Interviewer: The target is a DUF5071 domain-containing protein from Paenibacillaceae: MSDLHTLLPRDKHDFERVNDLKNIDQLDLIKLIPELLEWLQDINWPIAIEISKLLLTVPQETIPYIRNVIAGEDDIWKEWCLRYFVMELPTELIQSLQEDIERIAYRPTKGEELEEVNITAQELLK

The starting nanobody, numbered sequentially along its chain, is: QVQLQESGGGLVQPGGSLRLSCAASGFTGRVLFMYWVRQAPEKGLEWVSTILMKDGETYYKDSVKGRFTVSRDNAKNTLYLQMNSLKPEDAAQYYCATVVLGRRIRVYRGQGTQVTVSS

This is the structural model for those sequences.
């Protein structure tokens, strides 16, 4: 098993592979964060909640990729990253995203407003 | 308060059928989907079947496809798993789970119901 990408979920119901990822070396899990984070794009993907729990075991290492999603154009992905991952972070790690959360909350793009990402960001600041 | 109660388990011979039920109540958010998982002794949880609330779309683990049917009764807020052609490898504690979107996303799971398959 030299290619870590063979450990990724094969489809939206691959709970077995997500569960197996709980047992791999943490340094290997960290290498998979960008691909795992893609599974948070749709709330109707059943493995999304389990992947969010997995990412919360490496929360500091995931934060840079969360910033990349926030800087991008997929507003639905932003919404689910906030609800699945950011809302579950320890307070000190939420504070490391404070500037990004405040921007979305009070200076949203039109797309962020349409997807109500600004409302979710405001809930985070309370 | 959220409550999930599974029922309908029991002892059945190979090739037999059982119908599991999961009565759900007390949700204060939008139920996104419900699913069945099972656990044999000293094994991890294994996904069995999912139903999406938005359109009723259903999904099955390959080893149960064609033998198991997941369905729901919205009026009773109840999830069912019809299990036909049962095999010894289907013996497990069966749990229903639901994913609910409120202020936070939460997963709830019941206490389970035992399915035993033996001759």
């Amino acid at each position: 098993m030299s290619d870590l990408h063979t450990l990724l979920p094969r489809d939206k119901h691959d709970f077995e592979r997500v569960n197996d990822l709980k047992n791999i070396d943490q340094l290997d899990l960290i290498k998979l964060i960008p691909e795992l984070l893609e599974w948070l794009q749709d709330i109707n993907w059943p493995i999304a909640i389990e992947i969010s729990k997995l990412l919360l075991t490496v929360p500091q290492e995931t934060i840079p990729y969360i910033r990349n999603v926030i800087a991008g154009e997929d507003d639905i992905w932003k919404e689910w990253c906030l609800r699945y991952f950011v809302m579950e972070l320890p307070t000190e790690l939420i504070q490391s995203l404070q500037e990004d959360i405040e921007r979305i909350a009070y200076r949203p793009t039109k797309g962020e407003e349409l997807e109500e990402v600004n409302i979710t960001a405001q809930e985070l600041l309370k | 308060q959220v409550q999930l109660q599974e029922s309908g388990g029991g002892l059945v011979q190979p090739g037999g059928s059982l119908r599991l039920s999961c009565a759900a109540s007390g949700f204060t958010g939008r139920v996104l989907f419900m699913y069945w998982v099972r656990q044999a002794p000293e094994k991890g949880l294994e996904w069995v079947s999912t139903i999406l609330m938005k359109d009723g779309e259903t999904y099955y683990k390959d080893s149960v496809k064609g033998r198991f049917t997941v369905s729901r009764d919205n009026a009773k807020n109840t999830l069912y798993l019809q299990m036909n052609s049962l095999k010894p490898e289907d013996a497990a504690q069966y749990y229903c789970a639901t994913v609910v979107l409120g202020r936070r996303i939460r997963v709830y799971r019941g206490q389970g119901t035992q399915v035993t398959v033996s001759s």

Designer: All structures here are predicted, and every verdict on binding is computed from their interfaces rather than measured.

Interviewer: With the starting design as the template, what does T50K/I105V do?

Designer: Thr50 in CDR2 grazes the target's His13 and Pro46, while Ile105 in CDR3 rests against its Ile43, Ile49 and Tyr84. Predicted binding is greatly reduced, and no reliable bound arrangement emerges. Lysine may be hard to bury, and valine may underfill a hydrophobic patch, but their effects can't be separated.

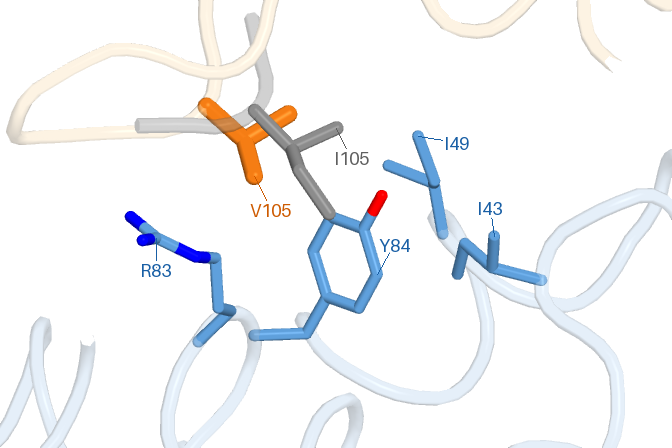
I105V near target Ile43, Ile49, Arg83 and Tyr84, with the old side chain gray, the new one orange and target residues blue. Throughout, dashed lines are the polar contacts of just the one model drawn; only those that persist from model to model count as bonds in the text.

Interviewer: What about I105W alone, at that same hydrophobic patch?

Designer: It is predicted to bind far worse. The nanobody can't be placed with confidence, so I can only infer that tryptophan is too bulky for the space isoleucine occupies.

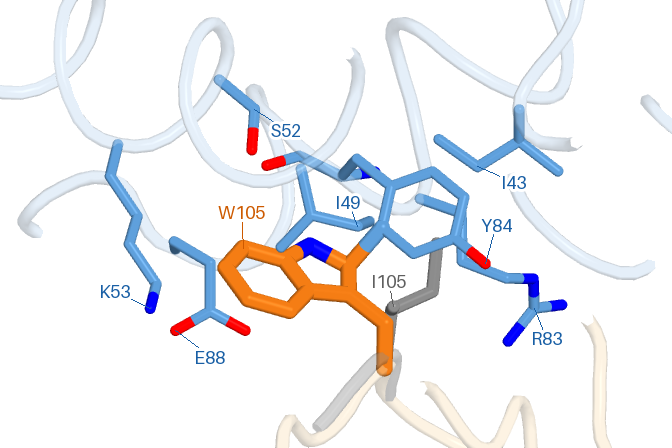
I105W amid target residues including Ile43, Ile49 and Tyr84.

Interviewer: And G102D/I105M?

Designer: This changes Ile105 along with Gly102, which brushes the target's Arg83. The pair is computed to be strongly unfavorable, with no dependable contacts to inspect. Flexible methionine may fit less snugly, or aspartate may distort the CDR3 loop.

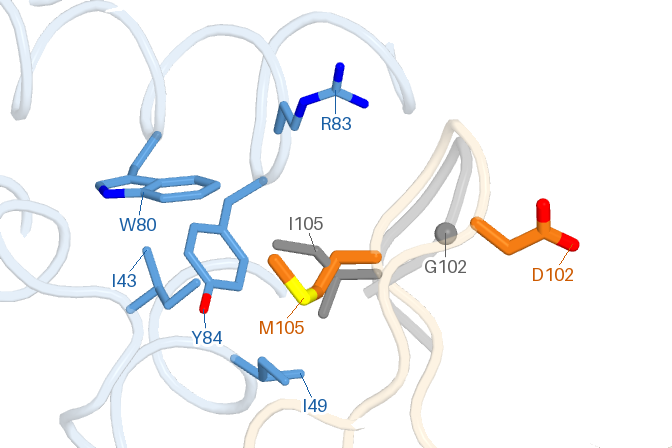
G102D/I105M with target Ile43, Ile49, Trp80, Arg83 and Tyr84.

Interviewer: How does T50L fare, given threonine's light contact with target His13 and Pro46?

Designer: Predicted binding is greatly improved, and this mutant becomes the template. Leu50 nestles against the target's Phe15 and Pro46. A larger, nonpolar side chain probably covers greasy surface that the short, polar threonine leaves open.

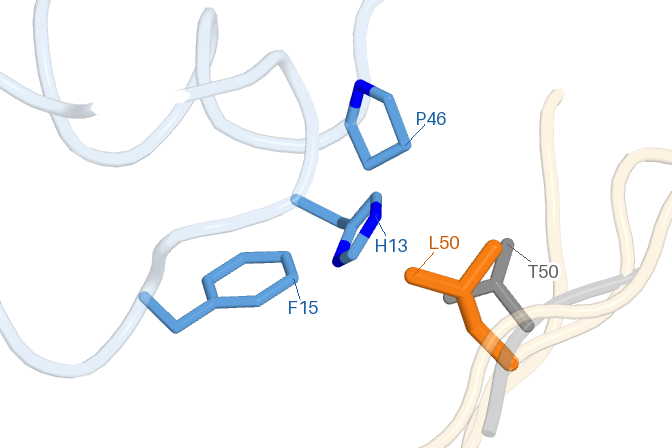
T50L beside target His13, Phe15 and Pro46.

Interviewer: What happens with K54Y/V107Q?

Designer: Lys54 in CDR2 lies against target Asn44, and Val107 in CDR3 against target Ile49. The mutant is predicted to bind better, so both swaps join Leu50 in the template. Tyr54 keeps the Asn44 contact, while Gln107 hydrogen-bonds to the target's Glu50 and Lys53. An amide both donates and accepts hydrogen bonds, which plausibly suits these opposite charges, though neither swap is tested alone here.

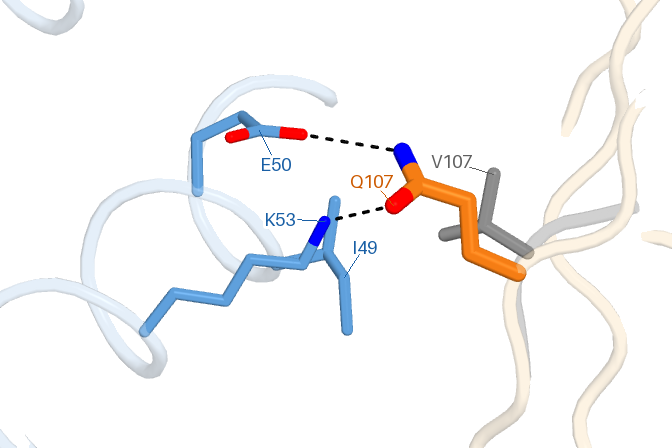
V107Q with target Ile49, Glu50 and Lys53.

Interviewer: How about R106E/Q107E?

Designer: Arg106 forms a salt bridge with target Glu88, and Gln107 has those hydrogen bonds. Predicted binding is reduced. Glu106 finds no steady partner. Glu107 touches target Ile49 and pairs with Lys53, but sits near the negative Glu50. The lost bridge and that repulsion may outweigh the gains, which include binder Trp47 meeting target His13 and binder Ile105 meeting target Ile43.

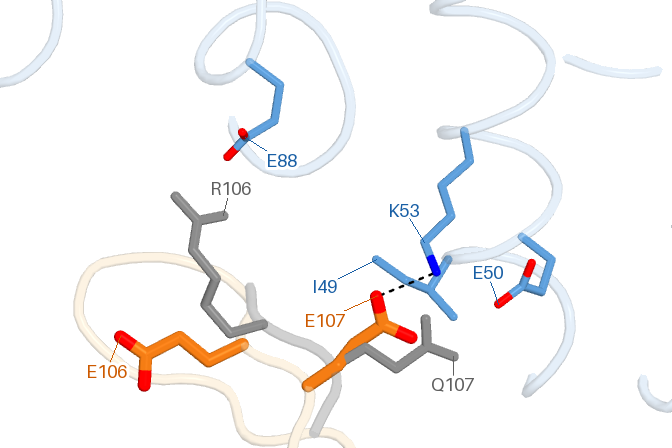
R106E/Q107E with target Ile49, Glu50, Lys53 and Glu88.

Interviewer: What comes of G102Q/I105L?

Designer: In this template, Gly102's backbone hydrogen-bonds to target Arg83, and Ile105 leans on target Arg83 and Tyr84. The mutant is predicted to bind much worse. Gln102 only skims Arg83, Leu105 meets target Ile49 and Tyr84, and binder Val99 also reaches Ile49. The loop seems to settle differently, losing its hydrogen bond, and either swap could be responsible.

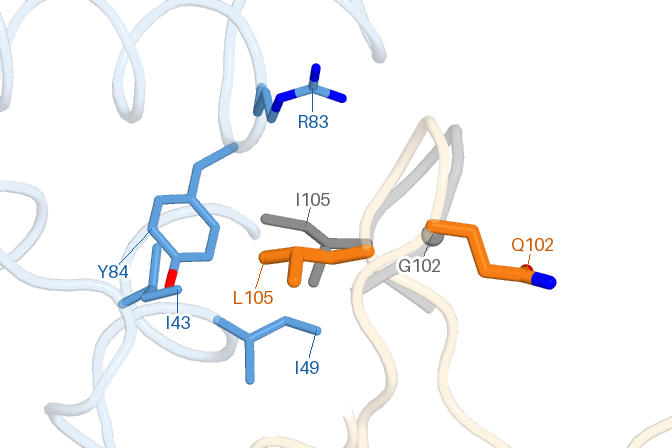
G102Q/I105L near target Ile43, Ile49, Arg83 and Tyr84.

Interviewer: And L32D/Y59F?

Designer: Leu32 in CDR1 covers target Ile43. Tyr59 in CDR2 lies along target Lys12 and His13, hydrogen-bonding to the lysine. Together the swaps are computed to be highly unfavorable, leaving the binding geometry uncertain. A charge beside isoleucine could be costly, as could removing tyrosine's hydroxyl.

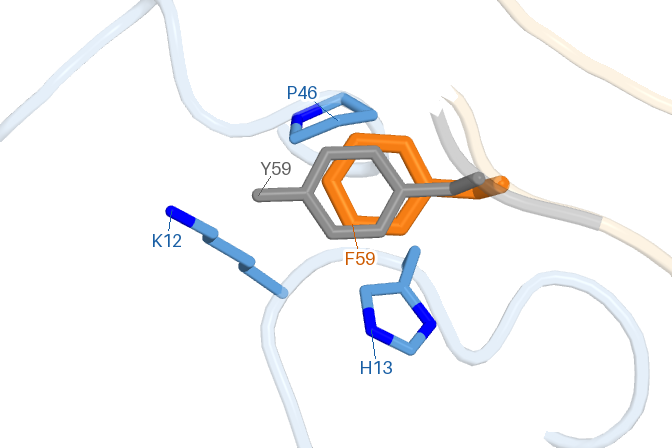
Y59F with target Lys12, His13 and Pro46.

Interviewer: What does F33W/L101F do?

Designer: Phe33 in CDR1 sits against target Pro46, and Leu101 in CDR3 against target Trp80. Predicted binding is sharply reduced. Both new rings touch more of the target: Trp33 reaches Asn44, Trp45 and Pro46, and Phe101 reaches Ile43, Trp80 and Arg83. However, binder Gly102 loses its backbone hydrogen bond, so the added bulk may displace the loop.

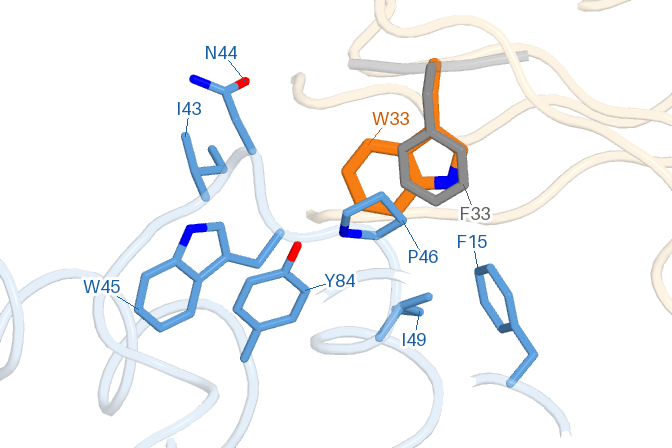
F33W among target residues including Asn44, Trp45 and Pro46.

Interviewer: What about R104L?

Designer: Arg104 in CDR3 lies against target Met87, hydrogen-bonds to its backbone and forms a salt bridge with target Glu88. Predicted binding is essentially unchanged, and the template keeps arginine. Leu104 retains only the packing against Met87. Perhaps the polar contacts do little more than repay the cost of shedding water.

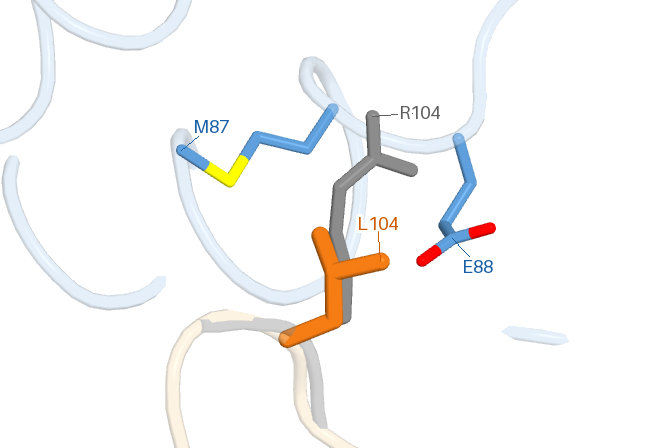
R104L beside target Met87 and Glu88.

Interviewer: And L50T, replacing the leucine that meets target Phe15 and Pro46?

Designer: That reversal is predicted to bind far worse. Thr50 makes only glancing contact with target His13 and Pro46, and although binder Trp47 picks up His13, this apparently can't compensate. It supports the idea that position 50 needs nonpolar bulk.

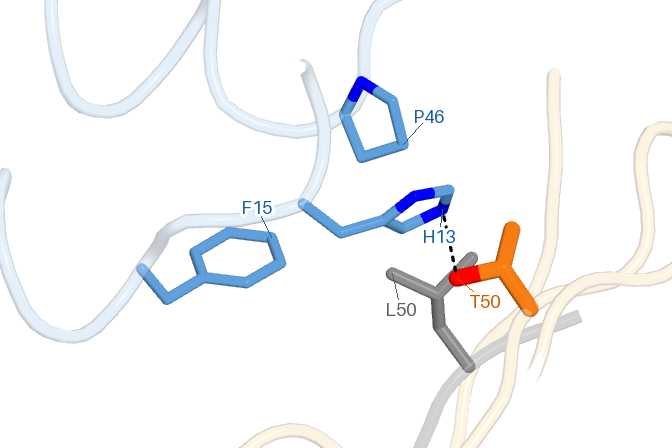
L50T with target His13, Phe15 and Pro46.

Interviewer: Tyr54 rests against target Asn44. How does Y54S come out?

Designer: It is computed to be about neutral, so Tyr54 stays. Serine scarcely reaches Asn44, suggesting that the ring's contact matters little. Indirectly, this points to Gln107 as the likelier source of the gain from K54Y/V107Q.

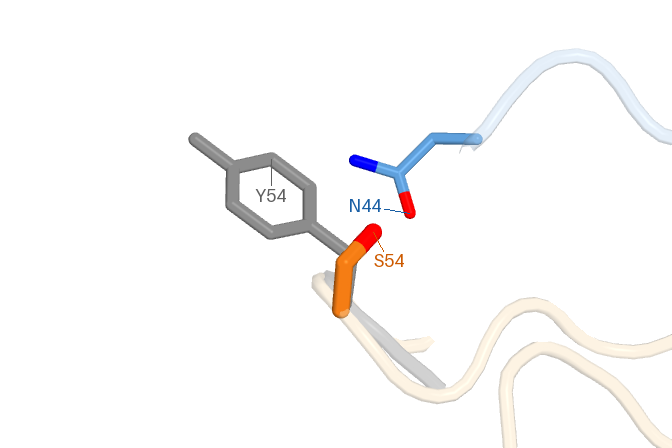
Y54S next to target Asn44.

Interviewer: What happens with Y59F/L101T?

Designer: Tyr59 supplies the hydrogen bond to target Lys12, and Leu101 the contact with target Trp80. Predicted binding is greatly reduced. Phe59 still lies along target Lys12 and His13, but without the bond. Thr101 meets target Ile43 instead, while binder Ile105 takes up Trp80. The missing hydroxyl, the smaller and more polar residue at 101, or both may explain it.

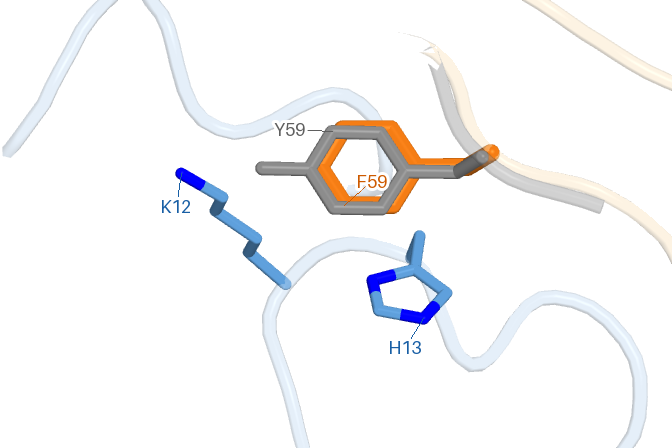
Y59F beside target Lys12 and His13.

Interviewer: And L50T/Y54K?

Designer: These restore the starting residues where Leu50 meets target Phe15 and Pro46 and Tyr54 meets target Asn44. The combination is computed to be very unfavorable. Thr50 hydrogen-bonds to target His13, and Lys54 hardly contacts Asn44. Binder Phe33, Trp47 and Ile105 gain contacts too, but losing leucine is probably enough to explain the drop, since L50T alone also causes a large one.

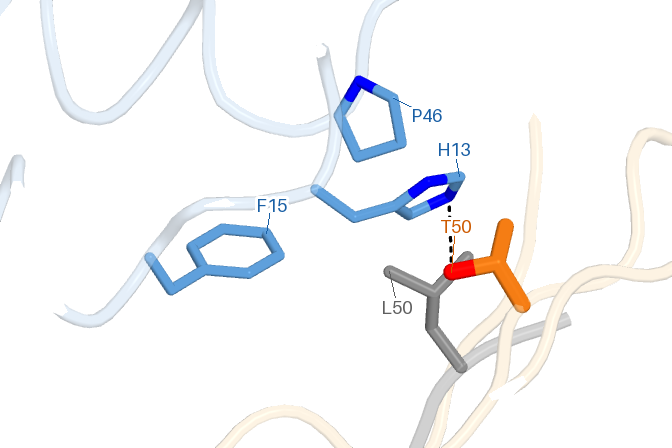
L50T near target His13, Phe15 and Pro46.

Interviewer: How does F33V/R103N fare?

Designer: Phe33 covers target Pro46, and Arg103 in CDR3 forms a salt bridge with target Glu123. This mutant is predicted to bind much worse and has no trustworthy placement. It presumably gives up both the ring contact and the charge pair, though I can't say which matters more.

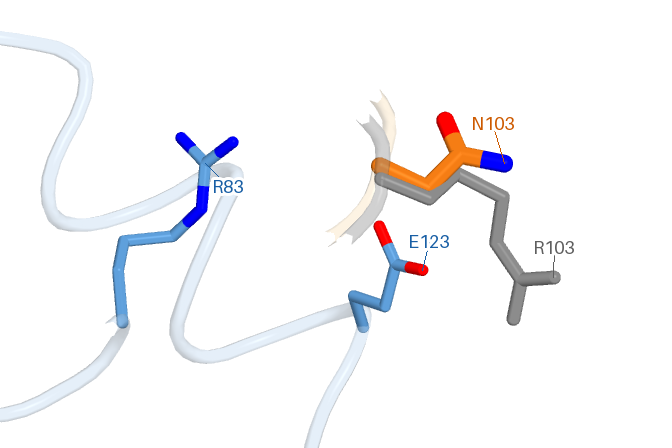
R103N overlaid on the template's pose, with target Arg83 and Glu123.

Interviewer: What about G102A, where the backbone hydrogen-bonds to target Arg83?

Designer: Predicted binding is about the same, and glycine is kept. Ala102 merely brushes Arg83, and binder Arg104 loses its packing against target Met87. The hydrogen bond therefore looks dispensable, and its loss alone is unlikely to explain G102Q/I105L or F33W/L101F.

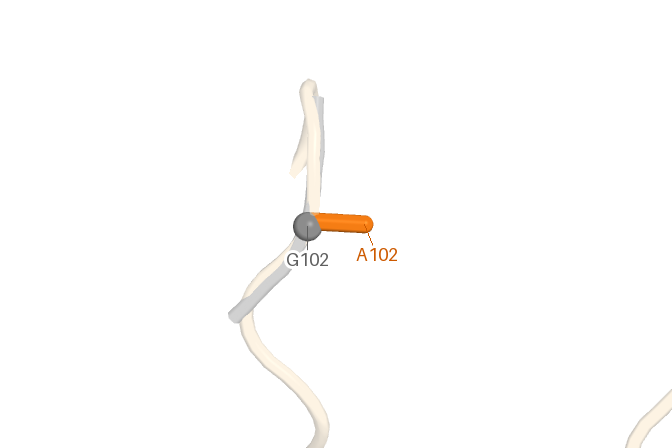
G102A, with no target residue near enough to be drawn.

Interviewer: And Y59R, replacing the tyrosine at target Lys12 and His13?

Designer: The swap is computed to be strongly unfavorable. Arg59 touches His13 and hydrogen-bonds to it, but loses Lys12 altogether. A neutral ring probably suits that lysine better than another positive charge does.

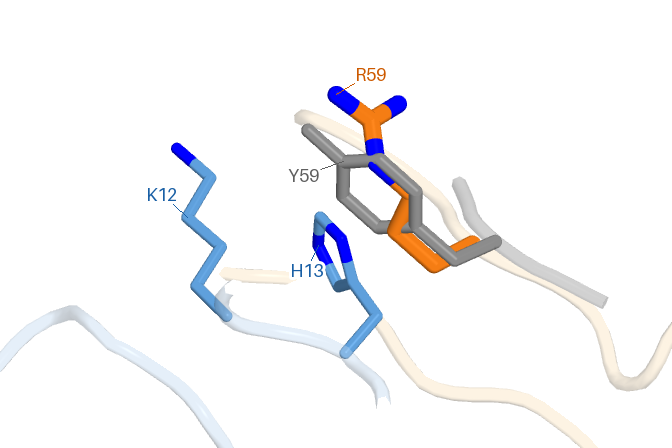
Y59R with target Lys12 and His13.

Interviewer: Which design comes out best overall?

Designer: The template carrying T50L/K54Y/V107Q, which is predicted to bind far better than the start: QVQLQESGGGLVQPGGSLRLSCAASGFTGRVLFMYWVRQAPEKGLEWVSLILMYDGETYYKDSVKGRFTVSRDNAKNTLYLQMNSLKPEDAAQYYCATVVLGRRIRQYRGQGTQVTVSS

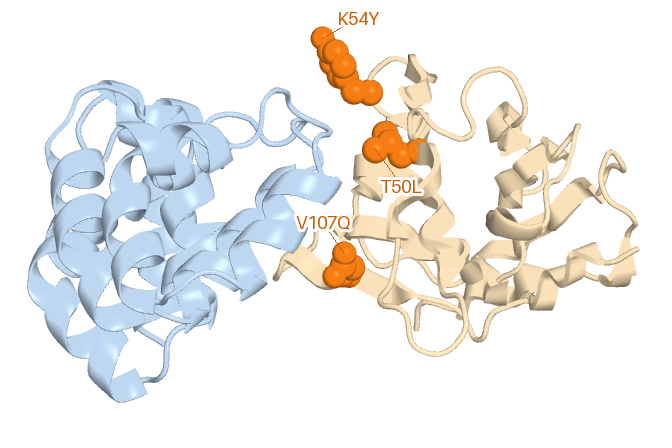
The final complex, with the target pale blue, the binder pale orange and the T50L/K54Y/V107Q side chains as orange spheres.

Interviewer: So what does this target want from a binder?

Designer: Most clearly, the predictions favor leucine at binder position 50, against target Phe15 and Pro46, and tyrosine at 59, along target Lys12 and His13. They favor isoleucine at 105 beside target Arg83 and Tyr84, and probably a neutral amide at 107 for target Glu50 and Lys53.

Paired swaps give less direct support for keeping the binder's hydrophobic Leu32, Phe33 and Leu101, and its Arg103 and Arg106 opposite target Glu123 and Glu88. There is room for serine at 54, alanine at 102 or leucine at 104, each taken singly.

The predictions argue against threonine at 50, arginine at 59, tryptophan at 105 and an acidic pair at 106 and 107. Matching the target's local shape and chemistry appears to count for more than touching additional residues.